Antibody Fv design against a Streptomyces antibiotic biosynthesis monooxygenase

Target sequence: MTGDHRVLTLMWEARAPEGRGPDLLEWTRTRATELPDGPSAPLRTELFQAPQDRVLCLTWWRPEDGPDLPELPEPPPELITRAVHRWRFESVEVLAGT

Starting design: VH: EVQLVESGGGLVQPGGSLRLSCAASEFNISTSYVSWVRQAPGKGLEWVSVIAQKDFALYADSVKGRFTISRDNSKNTLYLQMNSLRAEDTGVYYCARWQERGFRYWGQGTLVTVSS VL: DIQMTQSPSSLSASVGDRVTITCQASQDIESYLNWYQQKPGKAPKLLIFDASTLETGVPSRFSASGSGTDFTFTISSLQPEDIATYYCHQDDEWPWTFGQGTRLEIK

Computed backbone of the complex, before any changes:
């Protein structure tokens, strides 16, 4: 199999104003529950938080789901300090943990 | 190639109104951060406004309540409605696209002159 | 609002000189700092983004470094076509703001 059949990963990263990280996380969680379910659902959705009020959402998709993949929207302006950073990755390899 | 073309600049009296347009090609303005950035004669750059997905919009304090950013997705065109114009609004108005890194794409600018 | 202060406001240098421009942010902006070149009568052009990353097609004589509040932009060997005004710009926090600009001339 070549890279043409790899799982796609969408990255969505945002930063909230100081002290608003929990509010941004909750907003992001709600938007993530609005992604398609059933056969159109992402393979996986995972939410992360980090210092300095950052939130990351990753979604994994089957190759045949693209190219019009559902994306999380922009948060309300009061919940972010800058533009949302978005990127697409191809899953190259999954390495087993110890 | 990504292109941005501004139009609608001109001479207007204080208190007047003007609407700028920015026609975009080779990208979809409905899914992008697109800003108006202005420059007074002989002066530096000033960010004015930004629009993004789902009616996300922000304004510099100097224009809040007077300027409205909007778009027409069917024409892939951004607008800036400028009301209650003042002499200090005089300058070249650029349309600029932010794409994960600074303003990578700029239009040529359109001149707005506010004077009696 | 984050204030961006450039130094110097203007300078003259000879072809072949090393030119350095600095930019200071009023608060920590990590690496969310960009540099633009603007030639007379033209729109700004992005040269460097993310504090130190050269935009595609930009000559290697241009470079930049810094993080946090202190940033430096360098032209290693000044060329005649580098006559322009240079701006730093932070995109870390709304409202996005520019430095006041540095006008560069050739002696």
């Amino acid at each position: 199999m070549t890279g043409d059949h790899r799982v796609l990963t969408l990255m969505w990263e945002a930063r909230a104003p100081e002290g608003r990280g929990p509010d941004l996380l909750e907003w992001t969680r709600t938007r993530a529950t609005e992604l398609p379910d059933g056969p159109s659902a992402p393979l996986r959705t995972e939410l992360f938080q980090a210092p300095q009020d950052r939130v990351l959402c990753l979604t994994w998709w089957r190759p045949e789901d693209g190219p019009d993949l559902p994306e999380l929207p922009e948060p309300p302006p009061e919940l972010i300090t800058r533009a949302v950073h978005r990127w697409r990755f191809e899953s190259v390899e999954v390495l087993a943990g110890t | 190639e990504v292109q941005l073309v501004e139009s609608g600049g001109g001479l207007v009296q204080p208190g007047g109104s003007l609407r700028l347009s920015c026609a975009a090609s080779e990208f979809n303005i409905s899914t992008s951060y697109v800003s108006w950035v202005r420059q007074a004669p002989g002066k530096g750059l000033e960010w004015v406004s930004v629009i993004a997905q789902k009616d996300f919009a922000l304004y510099a304090d100097s224009v809040k309540g007077r300027f409205t950013i909007s778009r027409d997705n069917s024409k892939n065109t951004l607008y800036l409605q400028m009301n209650s114009l003042r002499a200090e609004d005089t300058g070249v108005y650029y349309c600029a696209r932010w794409q994960e890194r600074g303003f990578r794409y700029w239009g040529q600018g359109t001149l707005v002159t506010v004077s009696s | 609002d984050i204030q961006m202060t450039q130094s110097p406001s203007s300078l003259s240098a000879s072809v072949g000189d090393r030119v350095t421009i600095t930019c200071q942010a009023s608060q920590d902006i990590e690496s969310y700092l960009n540099w633009y070149q603007q030639k007379p009568g033209k729109a700004p052009k992005l040269l460097i983004f993310d504090a130190s990353t050269l935009e595609t097609g930009v000559p290697s004589r241009f470079s930049a470094s810094g993080s946090g509040t202190d940033f430096t932009f360098t032209i290693s060997s000044l060329q005649p076509e580098d006559i322009a005004t240079y701006y730093c710009h932070q995109d870390d926090e709304w409202p996005w703001t520019f430095g006041q600009g540095t006008r560069l001339e050739i002696k």

The site on the monooxygenase runs from D68 to W87, mostly loop, with P77 in a helix and H85 to W87 in a strand, and takes in R15 on another strand. Binder residues are marked VH or VL, and unmarked residues are the target's. Numbering is sequential along each chain.

At the start, VH Y33 hydrogen-bonds to E74 and the V84 backbone, VH F56 and VH L58 cover P77, and VH W98 lies against A83 and H85. VL W94 pairs backbones with T81, while VL E30 and VL D92 form salt bridges with target arginines. All structures and binding effects here are evaluated in silico, and none is measured.

Trial 1. With VH R101N, VL Y32F and VL W96L in place, the binder is predicted to fall far below the starting design. The swaps remove an arginine that grazes W87, a hydroxyl that hydrogen-bonds to R82, and a large ring against A83. The model cannot place this variant reliably, so the cause is unclear.

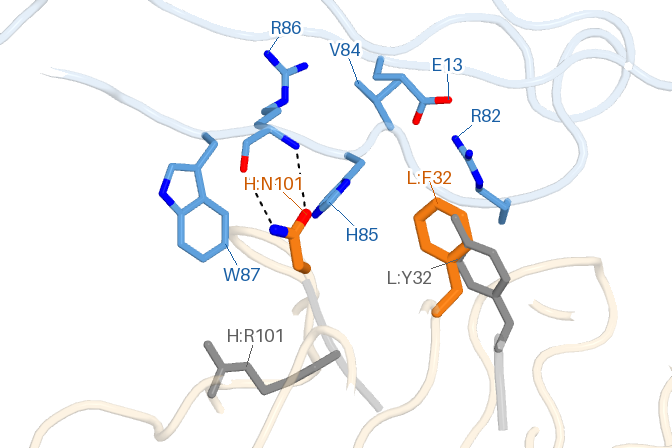
VL Y32F and VH R101N are shown near target R82, H85 and W87, with old side chains gray, new ones orange and target residues blue. Dashes in these pictures mark polar contacts in a single prediction; the discussion ignores those that don't recur across predictions.

Trial 2. The binder is changed by VH Q53R and VL D92N, and predicted binding improves. In CDR-H2, the glutamine only brushes the target, whereas arginine forms salt bridges with E71 and E74. That acidic pair plausibly offsets the like charge of nearby R86. In CDR-L3, VL N92 trades salt bridges with R15 and R82 for hydrogen bonds to both, and VL E30 picks up a salt bridge with R82. Either swap could account for the gain, and both enter the running best.

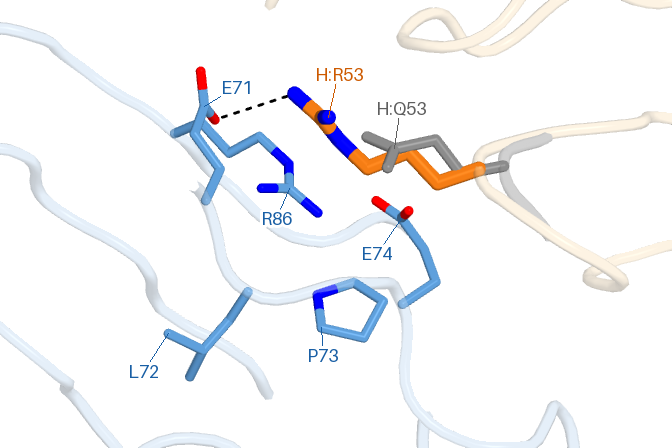
VH Q53R is shown with target E71, E74 and R86.

Trial 3. VH R53K, VH L58P and VL Y32F together appear highly detrimental to binding in the model. Lysine keeps the charge facing E71 and E74 but offers fewer hydrogen-bond donors. Proline replaces the leucine against P77 and may strain the backbone, and the ring beside R82 loses its hydroxyl. No dependable pose emerges to separate these effects.

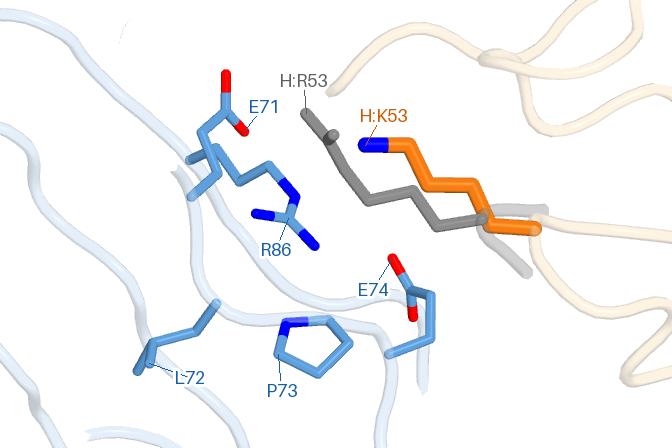
VH R53K is shown with target E71, E74 and R86.

Trial 4. Should the binder carry VH Y33R, VH L58V and VH R101H, its affinity is expected to fall sharply. The tyrosine in CDR-H1 packs on E74 and A83 while making two hydrogen bonds, a combination that flexible arginine may not reproduce. Valine has less reach toward P77, and VH R101 has little contact to lose. These are inferences, since the new pose is uncertain.

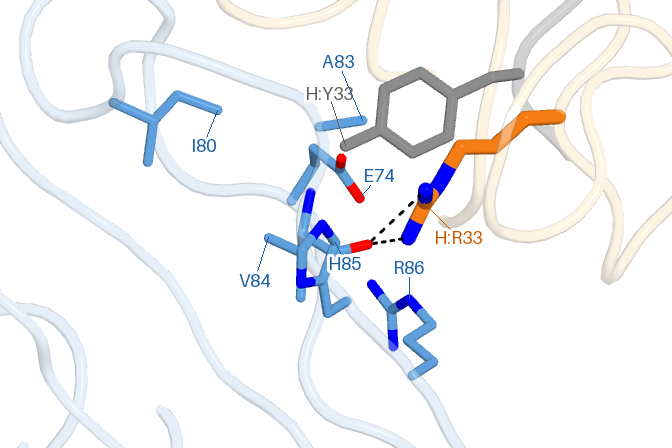
VH Y33R is shown with target E74, A83 and V84.

Trial 5. With VH L58I, VH E100S and VL W94Y, the binder is predicted to do far worse than the running best. Isoleucine changes the shape presented to P77, serine shortens a side chain resting on W87, and tyrosine offers less surface than the tryptophan lying along T81, R82 and A83. Poorer packing is plausible, but the complex is too uncertain to show it.

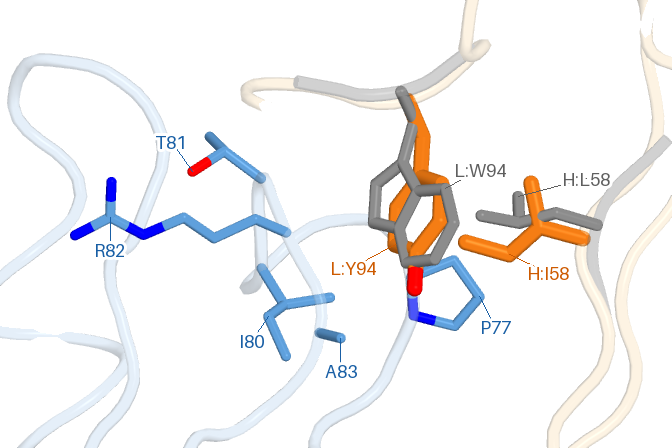
VL W94Y and VH L58I are shown with target P77 and T81 to A83.

Trial 6. The swaps are VL D91E and VL N92L, and what follows is a large predicted impairment. VL 91 hardly meets R82 with either acid. Leucine at VL 92 gives up the hydrogen bonds to R15 and R82, making only a backbone bond to T81. R82 also loses its salt bridge with VL E30 and its packing with VL Y32. The two arginines seem to suit a polar partner better than a hydrocarbon.

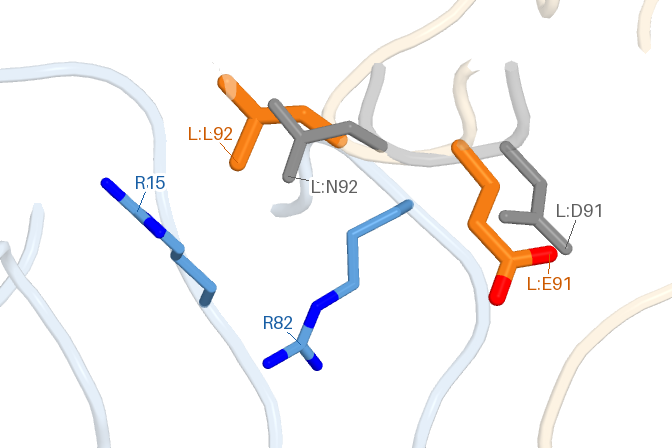
VL N92L and VL D91E are shown with target R15 and R82.

Trial 7. VH T31K, VH E100N and VL E93Y appear beneficial to modelled binding. Lysine reaches D68 for a salt bridge where threonine has no stable contact. In CDR-H3, asparagine keeps the packing on W87, adds H85, and hydrogen-bonds to the R86 backbone. VL Y93 lies against R15, which the glutamate only grazes. VH R101 also settles onto W87, although VL E30 loses its bridge to R82. Each swap adds contact, so none can take sole credit, and all three are carried forward.

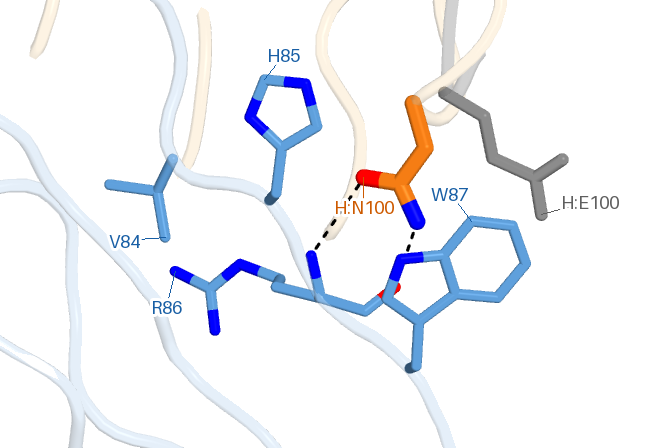
VH E100N is shown with target H85, R86 and W87.

Trial 8. Should the binder carry VH F103L, VL Y32F and VL T53S, its predicted affinity rises. VL F32 gives up the hydrogen bond to R82 but still packs on R82 and H85, so the hydroxyl seems dispensable here. The other two positions make no lasting target contact before or after, and VL W96 loses its packing on A83. The contacts do not explain the gain. All three join the running best, which suggests VL Y32F alone does not account for trials 1 and 3.

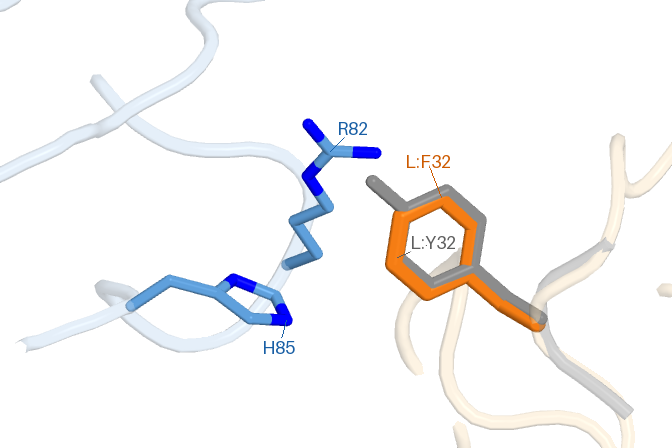
VL Y32F is shown with target R82 and H85.

Trial 9. With VH N100E, VH R101P and VL F32Y in place, the binder is predicted to underperform the running best. Glutamate keeps the bond to the R86 backbone and adds one to H85, but neither it nor the proline packs on W87. VH W98 also loses H85, while the restored VL tyrosine packs just as phenylalanine does. Reduced packing along the strand is a likely cost.

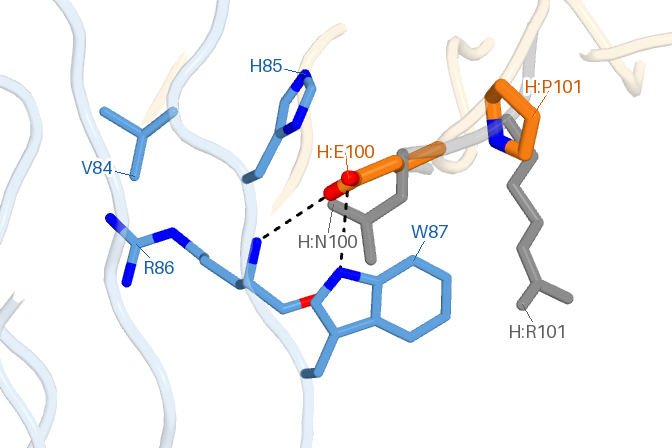
VH N100E and VH R101P are shown with target H85, R86 and W87.

Trial 10. The binder takes VH R53E, VH L58V and VH N100S, and computed binding is severely impaired. The charge reversal removes the E71 salt bridge and puts an acid beside E74, where it probably repels. Valine scarcely reaches P77, and serine loses the R86 backbone bond and most contact with H85 and W87. The bridge from VH K31 to D68 goes too, leaving several VH contacts weakened at once.

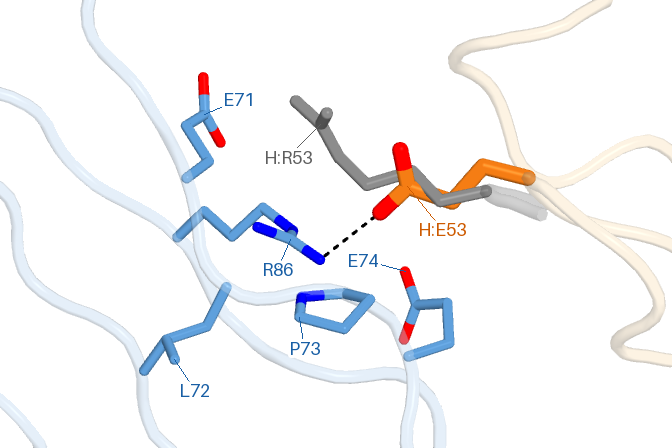
VH R53E is shown with target E71, E74 and R86.

Trial 11. VH R53W, VH N100D and VH R101I are predicted to be detrimental to binding. Tryptophan packs along E71, L72 and P73 but cannot form a salt bridge, and VH K31 again loses D68. Aspartate stays on W87 but lacks the amide donor of asparagine, and the R86 backbone bond disappears. Isoleucine contacts H85 instead of W87. The new packing apparently fails to repay the lost polar contacts.

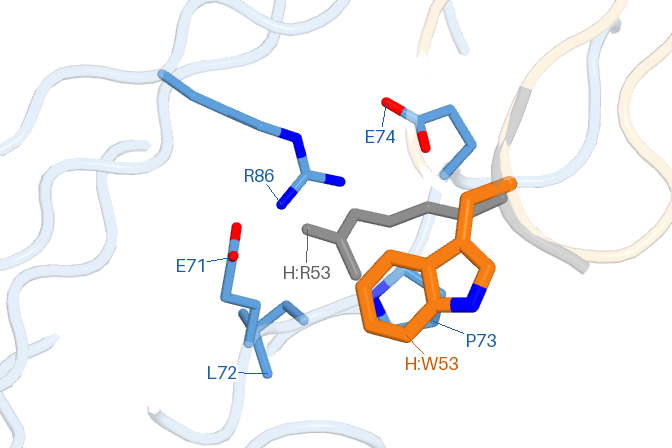
VH R53W is shown with target E71, L72 and P73.

Trial 12. Should the binder carry VH Y33F, VH F56L and VH L58M, its affinity is expected to drop steeply. Phenylalanine lacks the hydroxyl with which VH Y33 can bond to E74 and V84. Leucine replaces a ring spanning E74, P77 and I80, and methionine puts a more flexible chain at P77. The model finds no convincing arrangement, so the loss cannot be assigned to one swap.

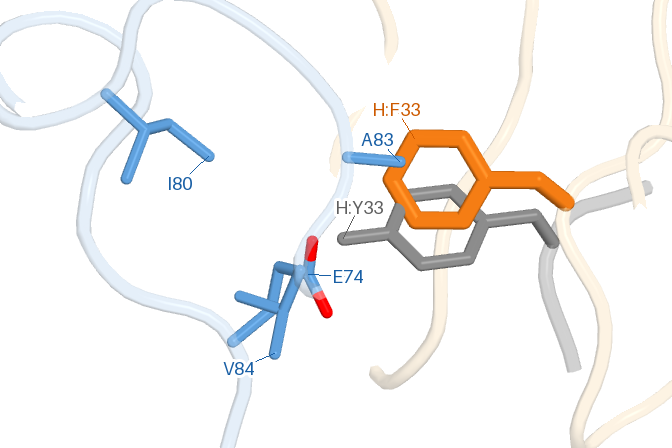
VH Y33F is shown with target E74, A83 and V84.

Trial 13. With VH K31T, VH W98F and VL Y93D, the binder is predicted to trail the running best. Threonine forfeits the D68 salt bridge, and the smaller ring at VH 98 keeps A83 but no longer packs on H85. Aspartate exchanges packing on R15 for a salt bridge, which does not appear to make up the difference.

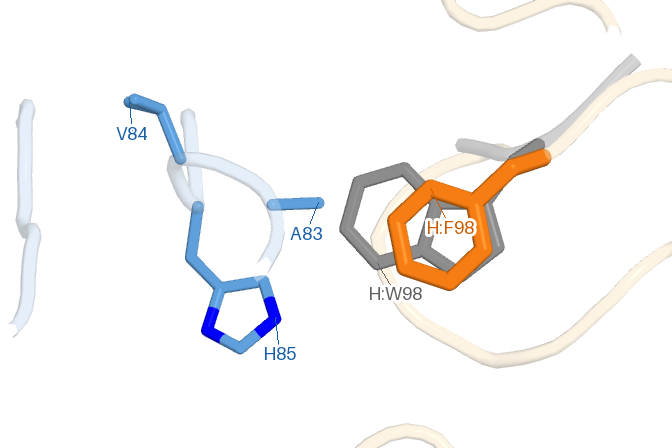
VH W98F is shown with target A83 and H85.

Trial 14. The changes are VH R53M and VL Y93D, and the modelled result is weaker binding. Methionine touches P73 and keeps the backbone bond to E74, but loses the E71 salt bridge. VL D93 again bridges to R15. The missing positive charge may matter, though the aspartate, shared with trial 13, could also contribute.

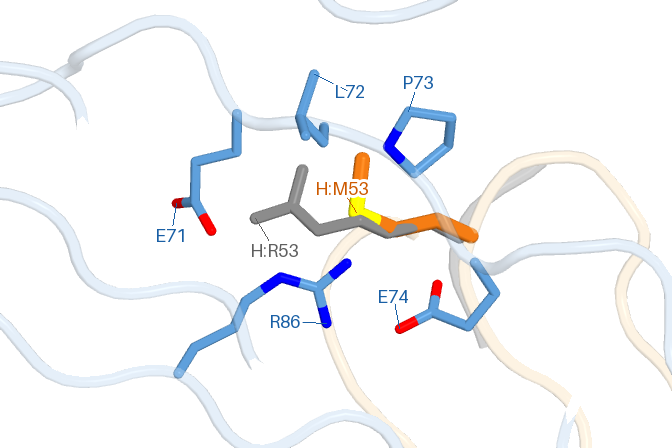
VH R53M is shown with target E71, P73 and E74.

Trial 15. VH R53Y with VL D91I appears very harmful to predicted binding. Tyrosine removes the charge paired with E71, and isoleucine replaces an acid that only skims R82. The binder's placement is unreliable, so neither explanation can be checked.

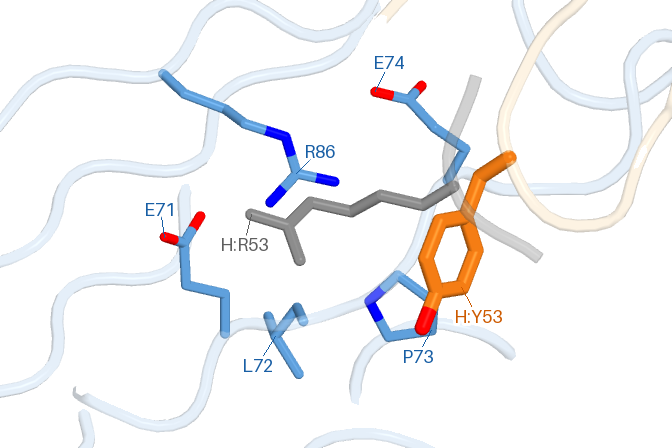
VH R53Y is shown with target E71, E74 and R86.

Trial 16. Should the binder carry VH K54H, VH N100Q and VH R101K, its computed affinity falls sharply. Histidine packs on P73 as lysine does. The longer glutamine keeps W87 and the R86 backbone bond but loses H85, and VH K101 lets go of W87. VH R53 also loses its backbone bond to E74. These modest changes only partly explain so large a drop.

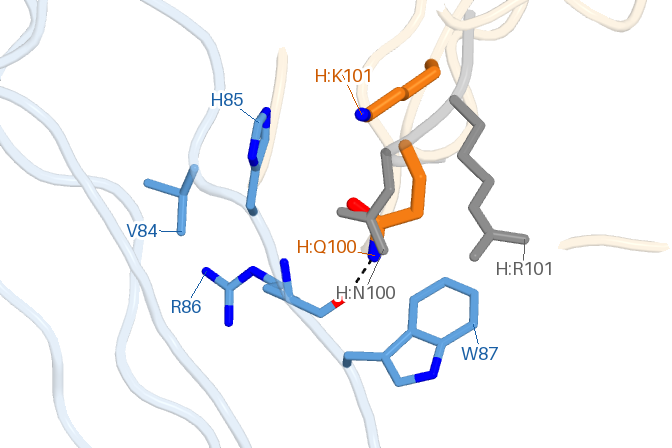
VH N100Q and VH R101K are shown with target H85, R86 and W87.

The overall best comes from trial 8 and is predicted to bind far better than the start, with a confidently modelled interface. It carries VH T31K, Q53R, E100N and F103L, and VL Y32F, T53S, D92N and E93Y.

Final design: VH: EVQLVESGGGLVQPGGSLRLSCAASEFNISKSYVSWVRQAPGKGLEWVSVIARKDFALYADSVKGRFTISRDNSKNTLYLQMNSLRAEDTGVYYCARWQNRGLRYWGQGTLVTVSS VL: DIQMTQSPSSLSASVGDRVTITCQASQDIESFLNWYQQKPGKAPKLLIFDASSLETGVPSRFSASGSGTDFTFTISSLQPEDIATYYCHQDNYWPWTFGQGTRLEIK

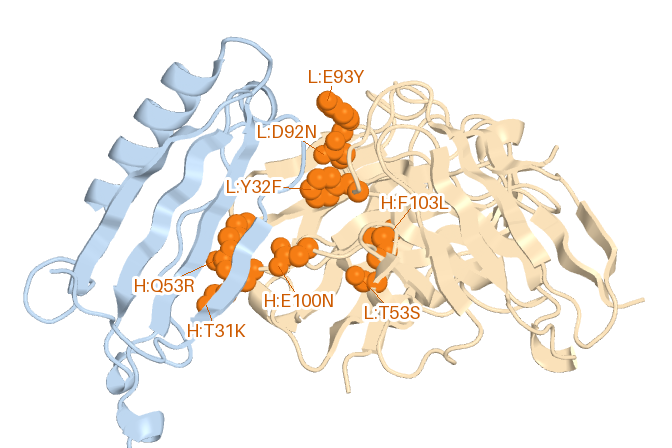
The final complex is shown with the target pale blue, the binder pale orange and side chains that differ from the start as orange spheres.

No swap is tested alone, so the preferences are inferred from combinations. Along the acidic loop, the predictions favor lysine at VH 31 for D68 and arginine at VH 53 for E71 and E74. In the middle of the site, they favor keeping VH Y33 for its hydrogen bonds, VH F56 and VH L58 over P77, and VL W94 along T81 to A83. The strand from H85 to W87 is best served by the large ring of VH W98, the short amide of VH N100 and the packing of VH R101. Around R15 and R82, the favored set combines acidic VL E30, polar VL N92 and aromatic rings at VL 32 and VL 93.

The predictions argue against an acid or a neutral residue at VH 53, a hydrophobic side chain at VL 92, and reduced packing on H85 and W87. Even conservative swaps deserve caution, as every variant that replaces VH L58 is predicted to bind far worse.